The target is a small protein of the TusA family, whose members are known as sulfur carriers. The binder, a 122-residue nanobody, sits against strands of its β-sheet and the neighboring loops, a surface that mixes hydrophobic side chains with acidic ones.

Target sequence: MHPEADRIIDAVGLYCPEPVLKLAEAFKTMESGRTLMITADDPGSLEDIPAWCRRTGNELVSIEEKDSIICAIIRKTSK

Starting nanobody: QVQLVESGGGVVQAGGSLRLSCAASGSGPLIIIVAWYRQAPGNVRRLVAAIVILFGVTNYEDSVRGRFTISRDNAENTVSLQMNSLKPEDTAIYYCNVNSKVRGTGVAYESWGQGTQVTVSS

Co-folded model of the target and the binder:
């Protein structure tokens, strides 16, 4: 019932641009087709993560916010 | 700060089961991620399983997928690791790891348990 991600990274407590930098670093070693979940609490991440996905050609599977925590799940689709 | 109480380690035969528990107490911080790590002698501490509390997303190391289940008990504010079909290579010290955020100010911090020994004999 609960979703699973192939990798989880935590960017809570980091401010722009650090959450996206952490996301980008993690993706360097990920295989295509795998999913990564990132948690963040910088409100700018709600715009920055989708923008990063568009720029890099990766799929934004979901992005949610609960209790001021952002959770995004991204699938690596770029080569 | 979050206070952590680990329990459930011990000695079992291969094929057996153990349930580890990590109780996080403290009324201030928002708990973001709870994870179990393990460290076998001569090796680095490695992630076993994690759960993101608010969203229920889980992650498992490939070697434990299907055998271990991480879950949260909402009533007791505890996270458990159910370990089934144990193998001698699962022998390690298991550590609870909690990533938290102080409400309001947003300061994030990490807490580690003291570790509990799991020994699986053949």
């Amino acid at each position: 019932m609960h979703p699973e991600a192939d990798r989880i990274i935590d960017a809570v407590g980091l401010y722009c641009p650090e959450p996206v930098l952490k996301l980008a670093e993690a993706f360097k070693t990920m295989e295509s087709g795998r999913t990564l979940m990132i948690t963040a609490d910088d409100p700018g991440s709600l715009e920055d993560i989708p923008a990063w996905c568009r720029r890099t050609g990766n799929e934004l599977v979901s992005i949610e916010e609960k209790d001021s925590i952002i959770c995004a799940i991204i699938r690596k689709t770029s080569k | 700060q979050v206070q952590l109480v680990e329990s459930g380690g011990g000695v079992v035969q291969a094929g057996g089961s153990l349930r580890l528990s990590c109780a996080a107490s403290g009324s201030g911080p928002l708990i973001i991620i709870v994870a179990w790590y393990r460290q076998a002698p001569g090796n680095v501490r490695r992630l076993v399983a994690a759960i993101v509390i608010l969203f229920g997303v889980t992650n498992y190391e490939d070697s434990v997928r299907g055998r271990f289940t991480i879950s949260r008990d909402n009533a007791e504010n505890t996270v458990s690791l159910q370990m089934n079909s144990l193998k001698p290579e699962d022998t390690a010290i298991y550590y609870c790891n909690v990533n938290s955020k102080v409400r309001g100010t947003g300061v994030a911090y990490e807490s580690w348990g003291q570790g509990t020994q799991v020994t699986v004999s053949s």

Residues are numbered sequentially along each chain, not by an antibody scheme. All structures and outcomes here are computed, and none has been checked by experiment. Each variant carries one substitution in the binder and is compared with the incumbent, the best design so far.

## Variant 1: V57W

Val57, in the binder's CDR2, rests against the target's Pro3, Glu4 and Met37. Replacing it with tryptophan is predicted to impair binding severely, so the starting design stays.

The indole keeps Pro3 and Met37 and reaches the target's Glu64, Cys71, Ala72 and Ile73. Elsewhere, binder Val52 leaves Ile8, Phe55 leaves Met37, and Asp62 comes near both the like-charged Asp6 and the oppositely charged Arg34. The large ring may disturb its neighbors, but these mixed changes do not explain so steep a drop.

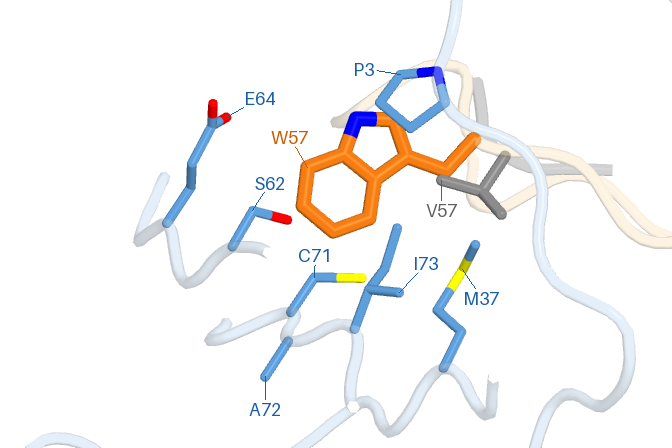
V57W beside the target's Pro3, Met37, Glu64 and Ile73, with the old side chain gray, the new one orange and target residues blue. Here and below, any dashes link polar atoms that lie close in one sampled model; the description keeps to bonds found in a majority of the models.

## Variant 2: L30K

Leu30, in CDR1, lies against the target's Ile69. With lysine here, computed binding goes down, and the incumbent stands.

Lys30 only grazes Ile69 and Asp67, forming no salt bridge, and binder Ile32 loses touch with Thr39. A hydrophobic contact seems to have been given up for a charge that finds no partner.

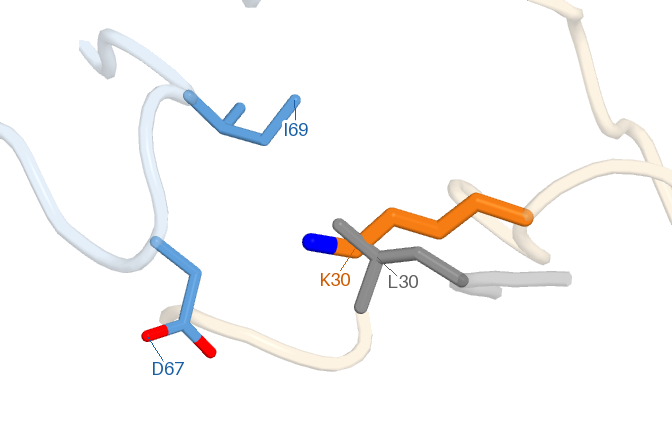
L30K with the target's Asp67 and Ile69.

## Variant 3: G106D

Gly106, in CDR3, makes only glancing contact with the target's Gly13 and Asp41. Aspartate leaves predicted binding essentially unchanged and is not carried forward.

Asp106 lies against the target's Tyr15 and hydrogen-bonds to it. That gain may be offset by the cost of bringing a carboxylate near the acidic Asp41.

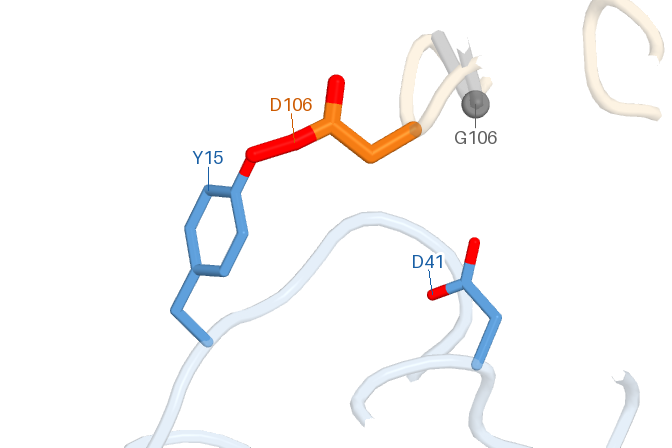
G106D with the target's Tyr15 and Asp41.

## Variant 4: N99K

Asn99, also in CDR3, hardly reaches the target's Asp10. The lysine variant is more likely to bind, by the model, and becomes the incumbent.

The longer side chain settles against Asp10, while binder Lys101 picks up a contact with Ile69. No salt bridge appears at position 99, but closer packing and a positive charge beside an acidic residue plausibly account for the gain.

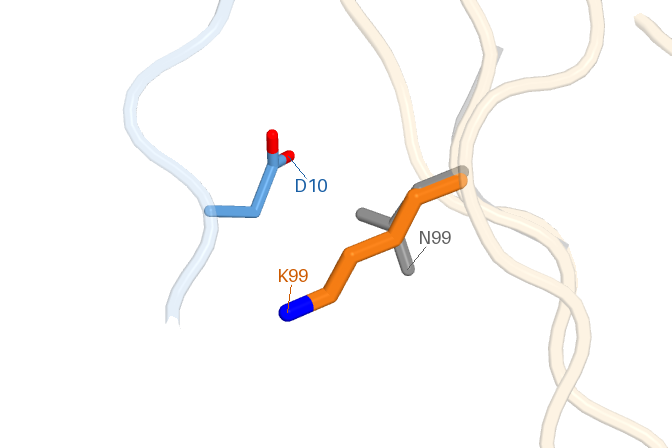
N99K with the target's Asp10.

## Variant 5: L30M

Binder Leu30, still touching the target's Ile69, is now exchanged for methionine. Predicted binding stays about level, so leucine remains.

Met30 preserves the Ile69 contact and extends to Asp67. Taken with the lysine result, this suggests that the position needs a nonpolar side chain against Ile69, with some freedom of shape.

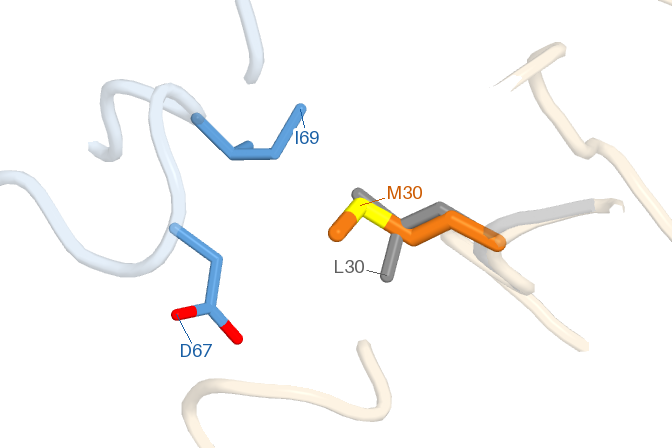
L30M with the target's Asp67 and Ile69.

## Variant 6: V57W

Tryptophan again replaces Val57 and its contacts with the target's Pro3, Glu4 and Met37, this time in a binder carrying Lys99. The substitution is predicted to improve binding, and the new incumbent has both Lys99 and Trp57.

The ring spreads over the target's Pro3, Met37, Ser62, Glu64, Cys71, Ala72 and Ile73. Binder Ile33 and Ala50 now meet Ile8, while Val52 shifts from Ile8 to Thr39. Covering this largely nonpolar patch probably outweighs the losses, which include a hydrogen bond from binder Thr58 to Pro3.

Yet the ring covers much the same patch in variant 1, whose sequence differs only at position 99. The contacts do not explain the reversal, a warning that a result in one background may not transfer to another.

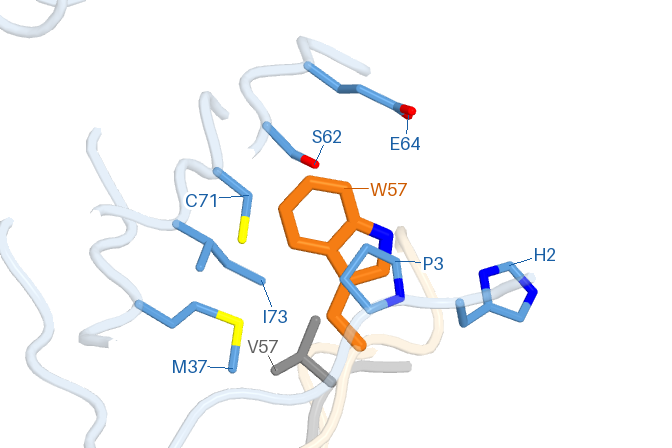
V57W with the target's Pro3, Met37, Ser62, Glu64, Cys71 and Ile73.

## Variant 7: G106R

Gly106 of the binder only brushes the target's Gly13, Tyr15 and Asp41. When arginine takes its place, computed binding goes up, and Arg106 joins Lys99 and Trp57 in the incumbent.

Arg106 forms salt bridges with the target's Asp41 and Asp42, hydrogen-bonds to the backbone of Leu14 and lies against Tyr15. Binder Leu54 also gains a contact with Lys66. Arginine's reach and its broad, positively charged tip appear well matched to these neighboring carboxylates.

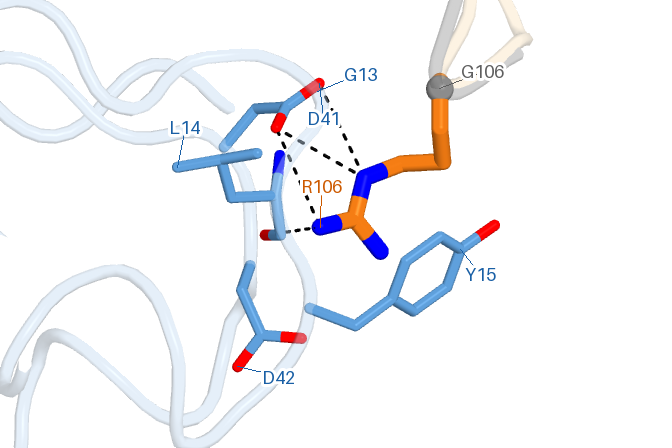
G106R with the target's Leu14, Tyr15, Asp41 and Asp42.

## Variant 8: W57F

Binder Trp57 spans the target surface from Pro3 and Met37 to Ser62, Glu64 and the strand holding Cys71, Ala72 and Ile73. Substituting phenylalanine is expected to hurt, and tryptophan is kept.

The smaller ring holds on to Pro3, Met37, Cys71 and Ile73 but no longer reaches Ser62, Glu64 or Ala72. Binder Val52 also loses Cys71. Aromatic character alone seems insufficient, and the indole's larger area probably matters.

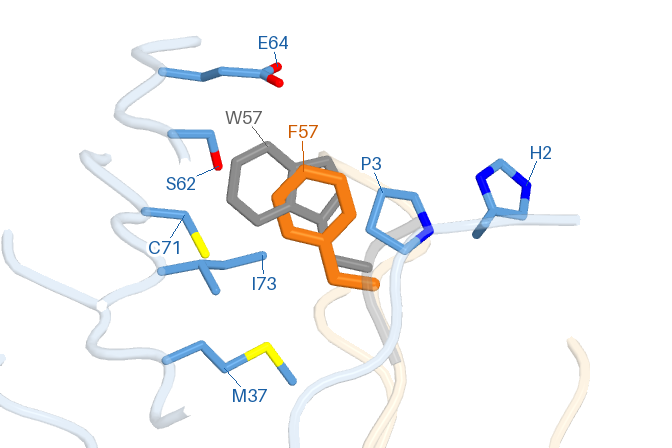
W57F with the target's Pro3, Met37, Ser62, Glu64, Cys71 and Ile73.

## Variant 9: W57V

This substitution returns Trp57, with its broad footprint around the target's Met37 and Ile73, to the original valine. Predicted binding is reduced, leaving the incumbent in place.

Val57 touches just Pro3, Glu4 and Met37. Binder Val52 moves back to Ile8, and Ile33 and Ala50 lose it. With Lys99 and Arg106 present, the model again prefers tryptophan, probably for its wider coverage.

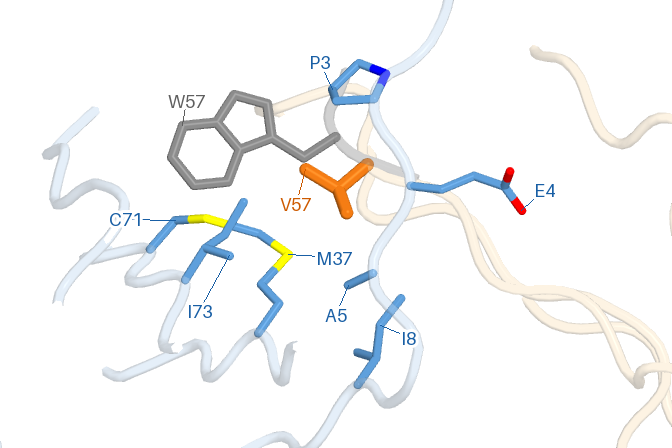
W57V with the target's Pro3, Glu4, Met37, Cys71 and Ile73.

## Variant 10: R106D

Binder Arg106 pairs with the target's Asp41 and Asp42 and also contacts Leu14 and Tyr15. Reversing its charge with aspartate makes the design less likely to bind, by the model, so arginine stays.

Asp106 hydrogen-bonds to Tyr15, as before, but the salt bridges and the bond to Leu14 are gone. Since aspartate is no better than glycine here, arginine's advantage probably comes from those interactions more than from touching Tyr15.

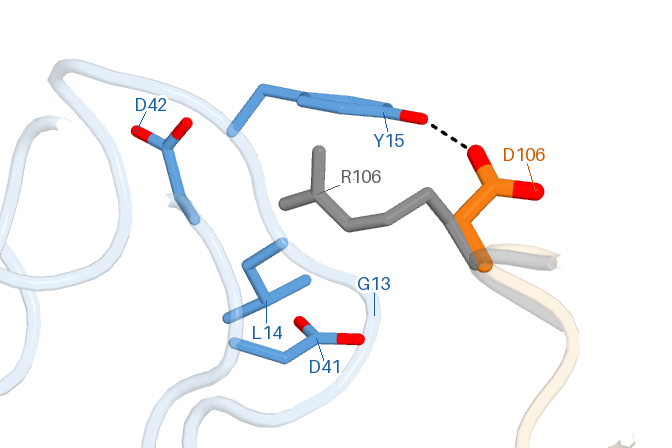
R106D with the target's Leu14, Tyr15, Asp41 and Asp42.

## Variant 11: L54Y

Leu54, in CDR2, nestles against the target's Lys66, Asp67 and Ile69. Tyrosine is predicted to impair binding and is not adopted.

Tyr54 keeps these partners and even adds a hydrogen bond to Asp67, while binder Val52 loses Met37. The contacts offer no clear explanation, though the bulkier ring might unsettle nearby packing. An extra hydrogen bond does not guarantee a better prediction.

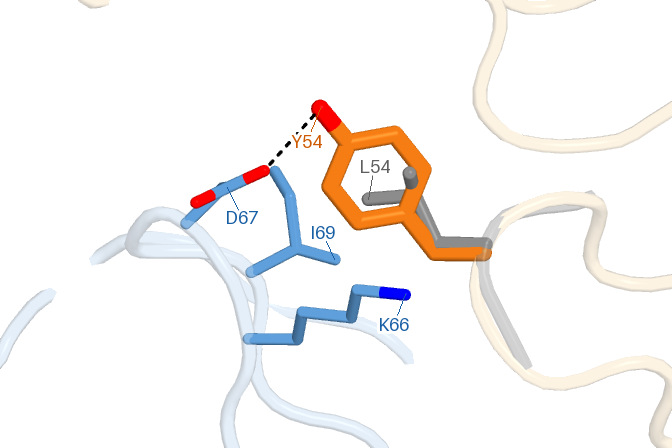
L54Y with the target's Lys66, Asp67 and Ile69.

## Variant 12: I32S

Ile32, in CDR1, sits among the target's Val12, Thr39 and Ile69. With serine in its place, computed binding falls sharply, and the incumbent holds.

Ser32 retains only a faint contact with Val12. A small polar side chain probably leaves this mostly hydrophobic spot unfilled, and a new contact between binder Leu30 and Asp67 does not make up for it.

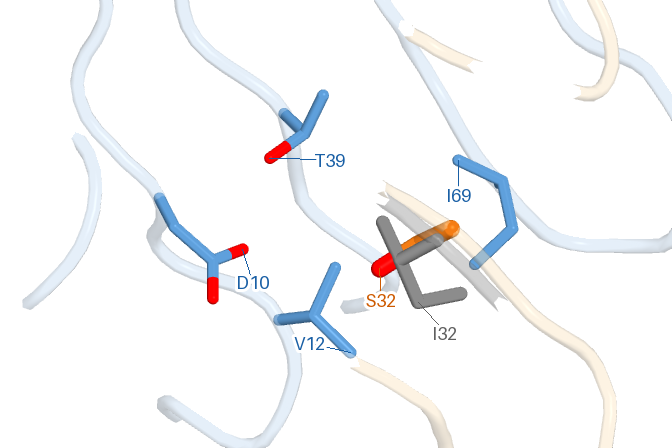
I32S with the target's Val12, Thr39 and Ile69.

## Variant 13: K101H

Lys101, in CDR3, lies along the target's Val12 and forms a salt bridge with Asp41. Changing it to histidine is expected to hurt badly, so lysine is retained.

His101 still touches Val12, but the salt bridge disappears, as one would expect of a shorter, mostly neutral side chain. Binder Ala108 also loses Val12, and Leu54 loses Lys66 and Asp67. The charge pair may therefore help seat the wider interface.

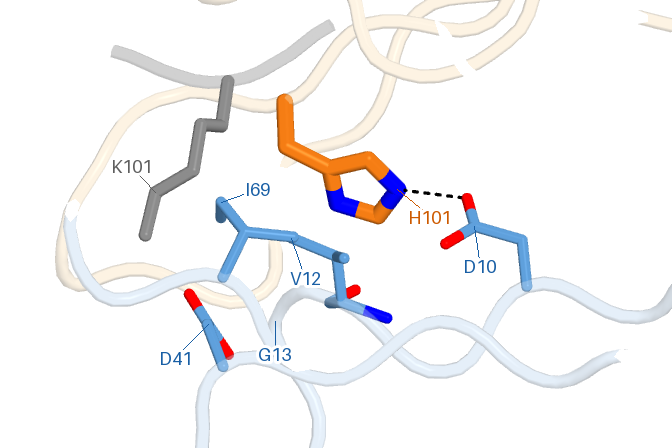
K101H with the target's Val12 and Asp41.

## Variant 14: V52I

Val52, in CDR2, contacts the target's Met37, Thr39 and Cys71. Isoleucine adds a single carbon, and predicted binding is reduced. Valine stays.

Ile52 keeps Met37 and Thr39 but trades Cys71 for Ile8. The chemistry is much the same, so the penalty may reflect a snug space that suits the smaller residue.

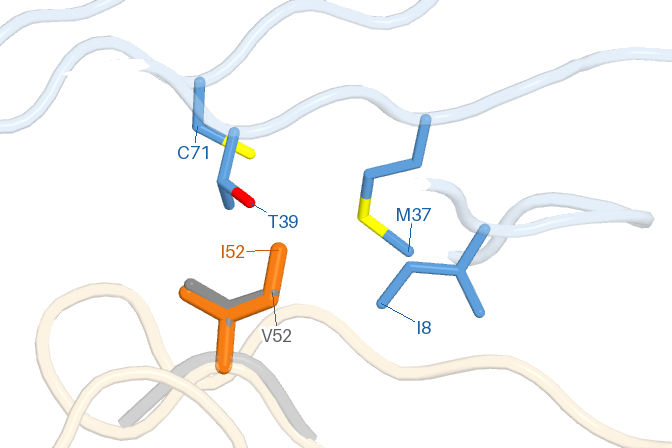
V52I with the target's Ile8, Met37, Thr39 and Cys71.

## Variant 15: W57T

Threonine now replaces binder Trp57, which covers the target's Pro3, Met37 and the adjoining strands. The variant is less likely to bind, by the model, and is set aside.

Thr57 touches Glu4 and Met37 and hydrogen-bonds to the backbone of the target's His2, but abandons the rest of the patch. As with valine, binder Ile33 and Ala50 lose Ile8. A new polar bond apparently cannot replace the indole's packing.

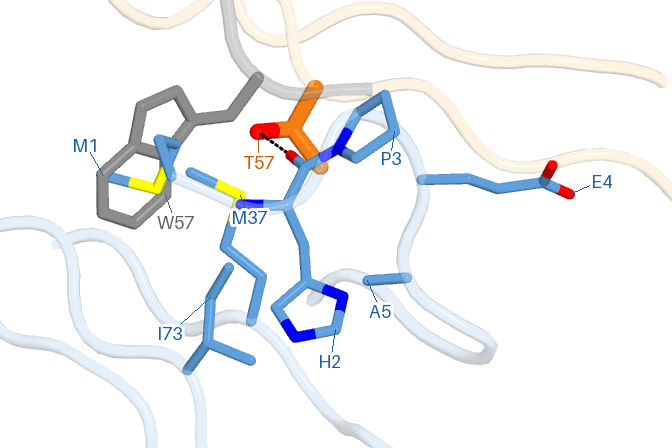
W57T with the target's His2, Pro3, Glu4, Met37 and Ile73.

## Variant 16: I33K

Ile33, in CDR1, leans on the target's Ile8 and Asp10. On substitution with lysine, computed binding goes down, so the incumbent is unchanged.

Lys33 scarcely contacts either residue and makes no salt bridge with Asp10. Binder Ile32 and Val52 both lose Thr39, and Ala50 loses Ile8. As at position 30, a nearby acid seems too little reason to give up hydrophobic packing.

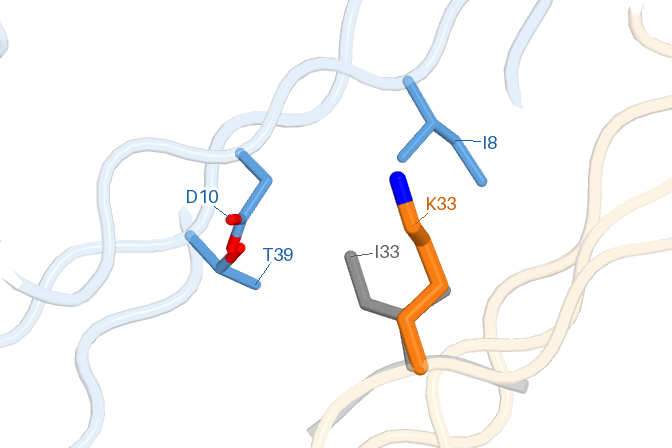
I33K with the target's Ile8, Asp10 and Thr39.

## Variant 17: N59D

Asn59, in CDR2, hydrogen-bonds to the backbone of the target's Ala5 and Asp6 and rests against Arg7 and Ile8. Aspartate is predicted to impair binding greatly and is rejected.

Asp59 still touches Arg7 and Ile8, but the hydrogen bonds vanish. Although similar in shape, a carboxylate cannot donate to backbone carbonyls as an amide can, which is the likely cause. Its negative charge may also sit poorly near the target's Asp6.

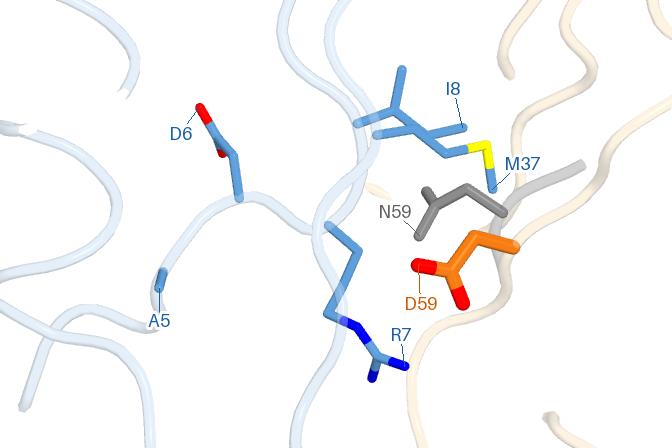
N59D with the target's Ala5, Asp6, Arg7 and Ile8.

## Variant 18: I32V

Binder Ile32, set against the target's Val12, Thr39 and Ile69, is shortened to valine. Predicted binding is about the same, and isoleucine is kept.

Val32 gives up Val12 but holds Thr39 and Ile69, and binder Ile33 gains a contact with Thr39. The contrast with serine suggests that a branched hydrophobic side chain matters more here than its exact length.

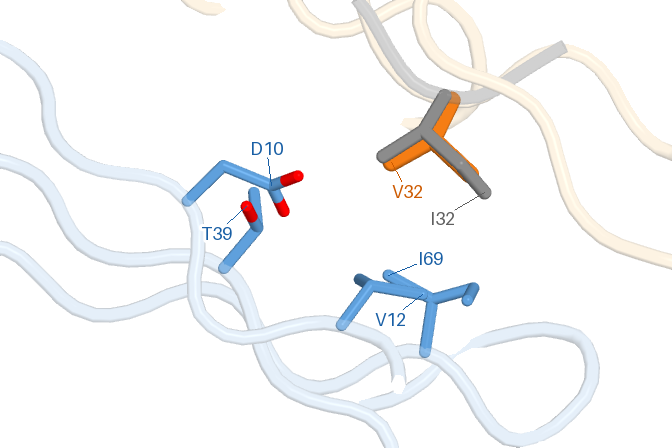
I32V with the target's Val12, Thr39 and Ile69.

## The resulting design

The best design overall is variant 7, which carries N99K, V57W and G106R. Its predicted binding is far better than that of the starting nanobody, and the model is confident in its interface.

Final nanobody: QVQLVESGGGVVQAGGSLRLSCAASGSGPLIIIVAWYRQAPGNVRRLVAAIVILFGWTNYEDSVRGRFTISRDNAENTVSLQMNSLKPEDTAIYYCNVKSKVRGTRVAYESWGQGTQVTVSS

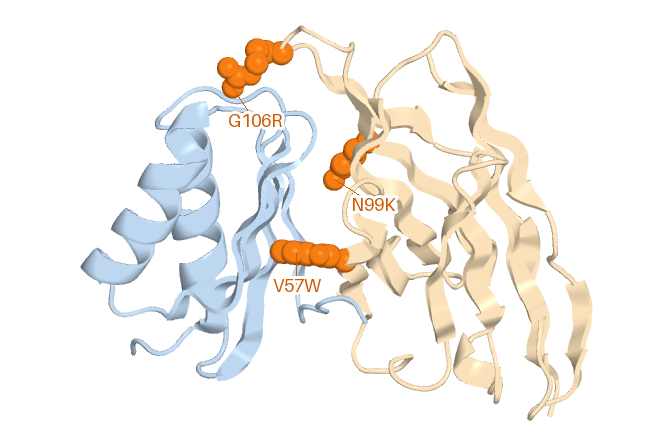
The whole final complex, with the target pale blue, the binder pale orange and the side chains that differ from the start as orange spheres.

## What this target wants

On the target's sheet, the predictions favor well-fitted hydrophobic side chains. Binder position 32 takes isoleucine or valine against Thr39 and Ile69, and position 30 takes leucine or methionine against Ile69. Ile33, Val52 and Leu54 each fare better than the replacement tried. Tryptophan is preferred at 57, over the target's Pro3, Met37, Cys71 and Ile73, though its benefit appears only in designs carrying Lys99.

Around that core, the predictions favor positive CDR3 residues facing the target's acids: Lys99 beside Asp10, Lys101 paired with Asp41, and Arg106 bridging Asp41 and Asp42. At the target's N-terminal segment, they favor the amide of binder Asn59, bonded to the backbone of Ala5 and Asp6.

The changes to avoid, by the model, are lysine at 30 or 33, the larger residues tried at 52 and 54, and shrinking Trp57 or reversing the charge of Arg106 once they are in place. In the final design, the heaviest predicted penalties come from putting a small polar residue at 32, losing the salt bridge at 101 and replacing the amide at 59 with an acid.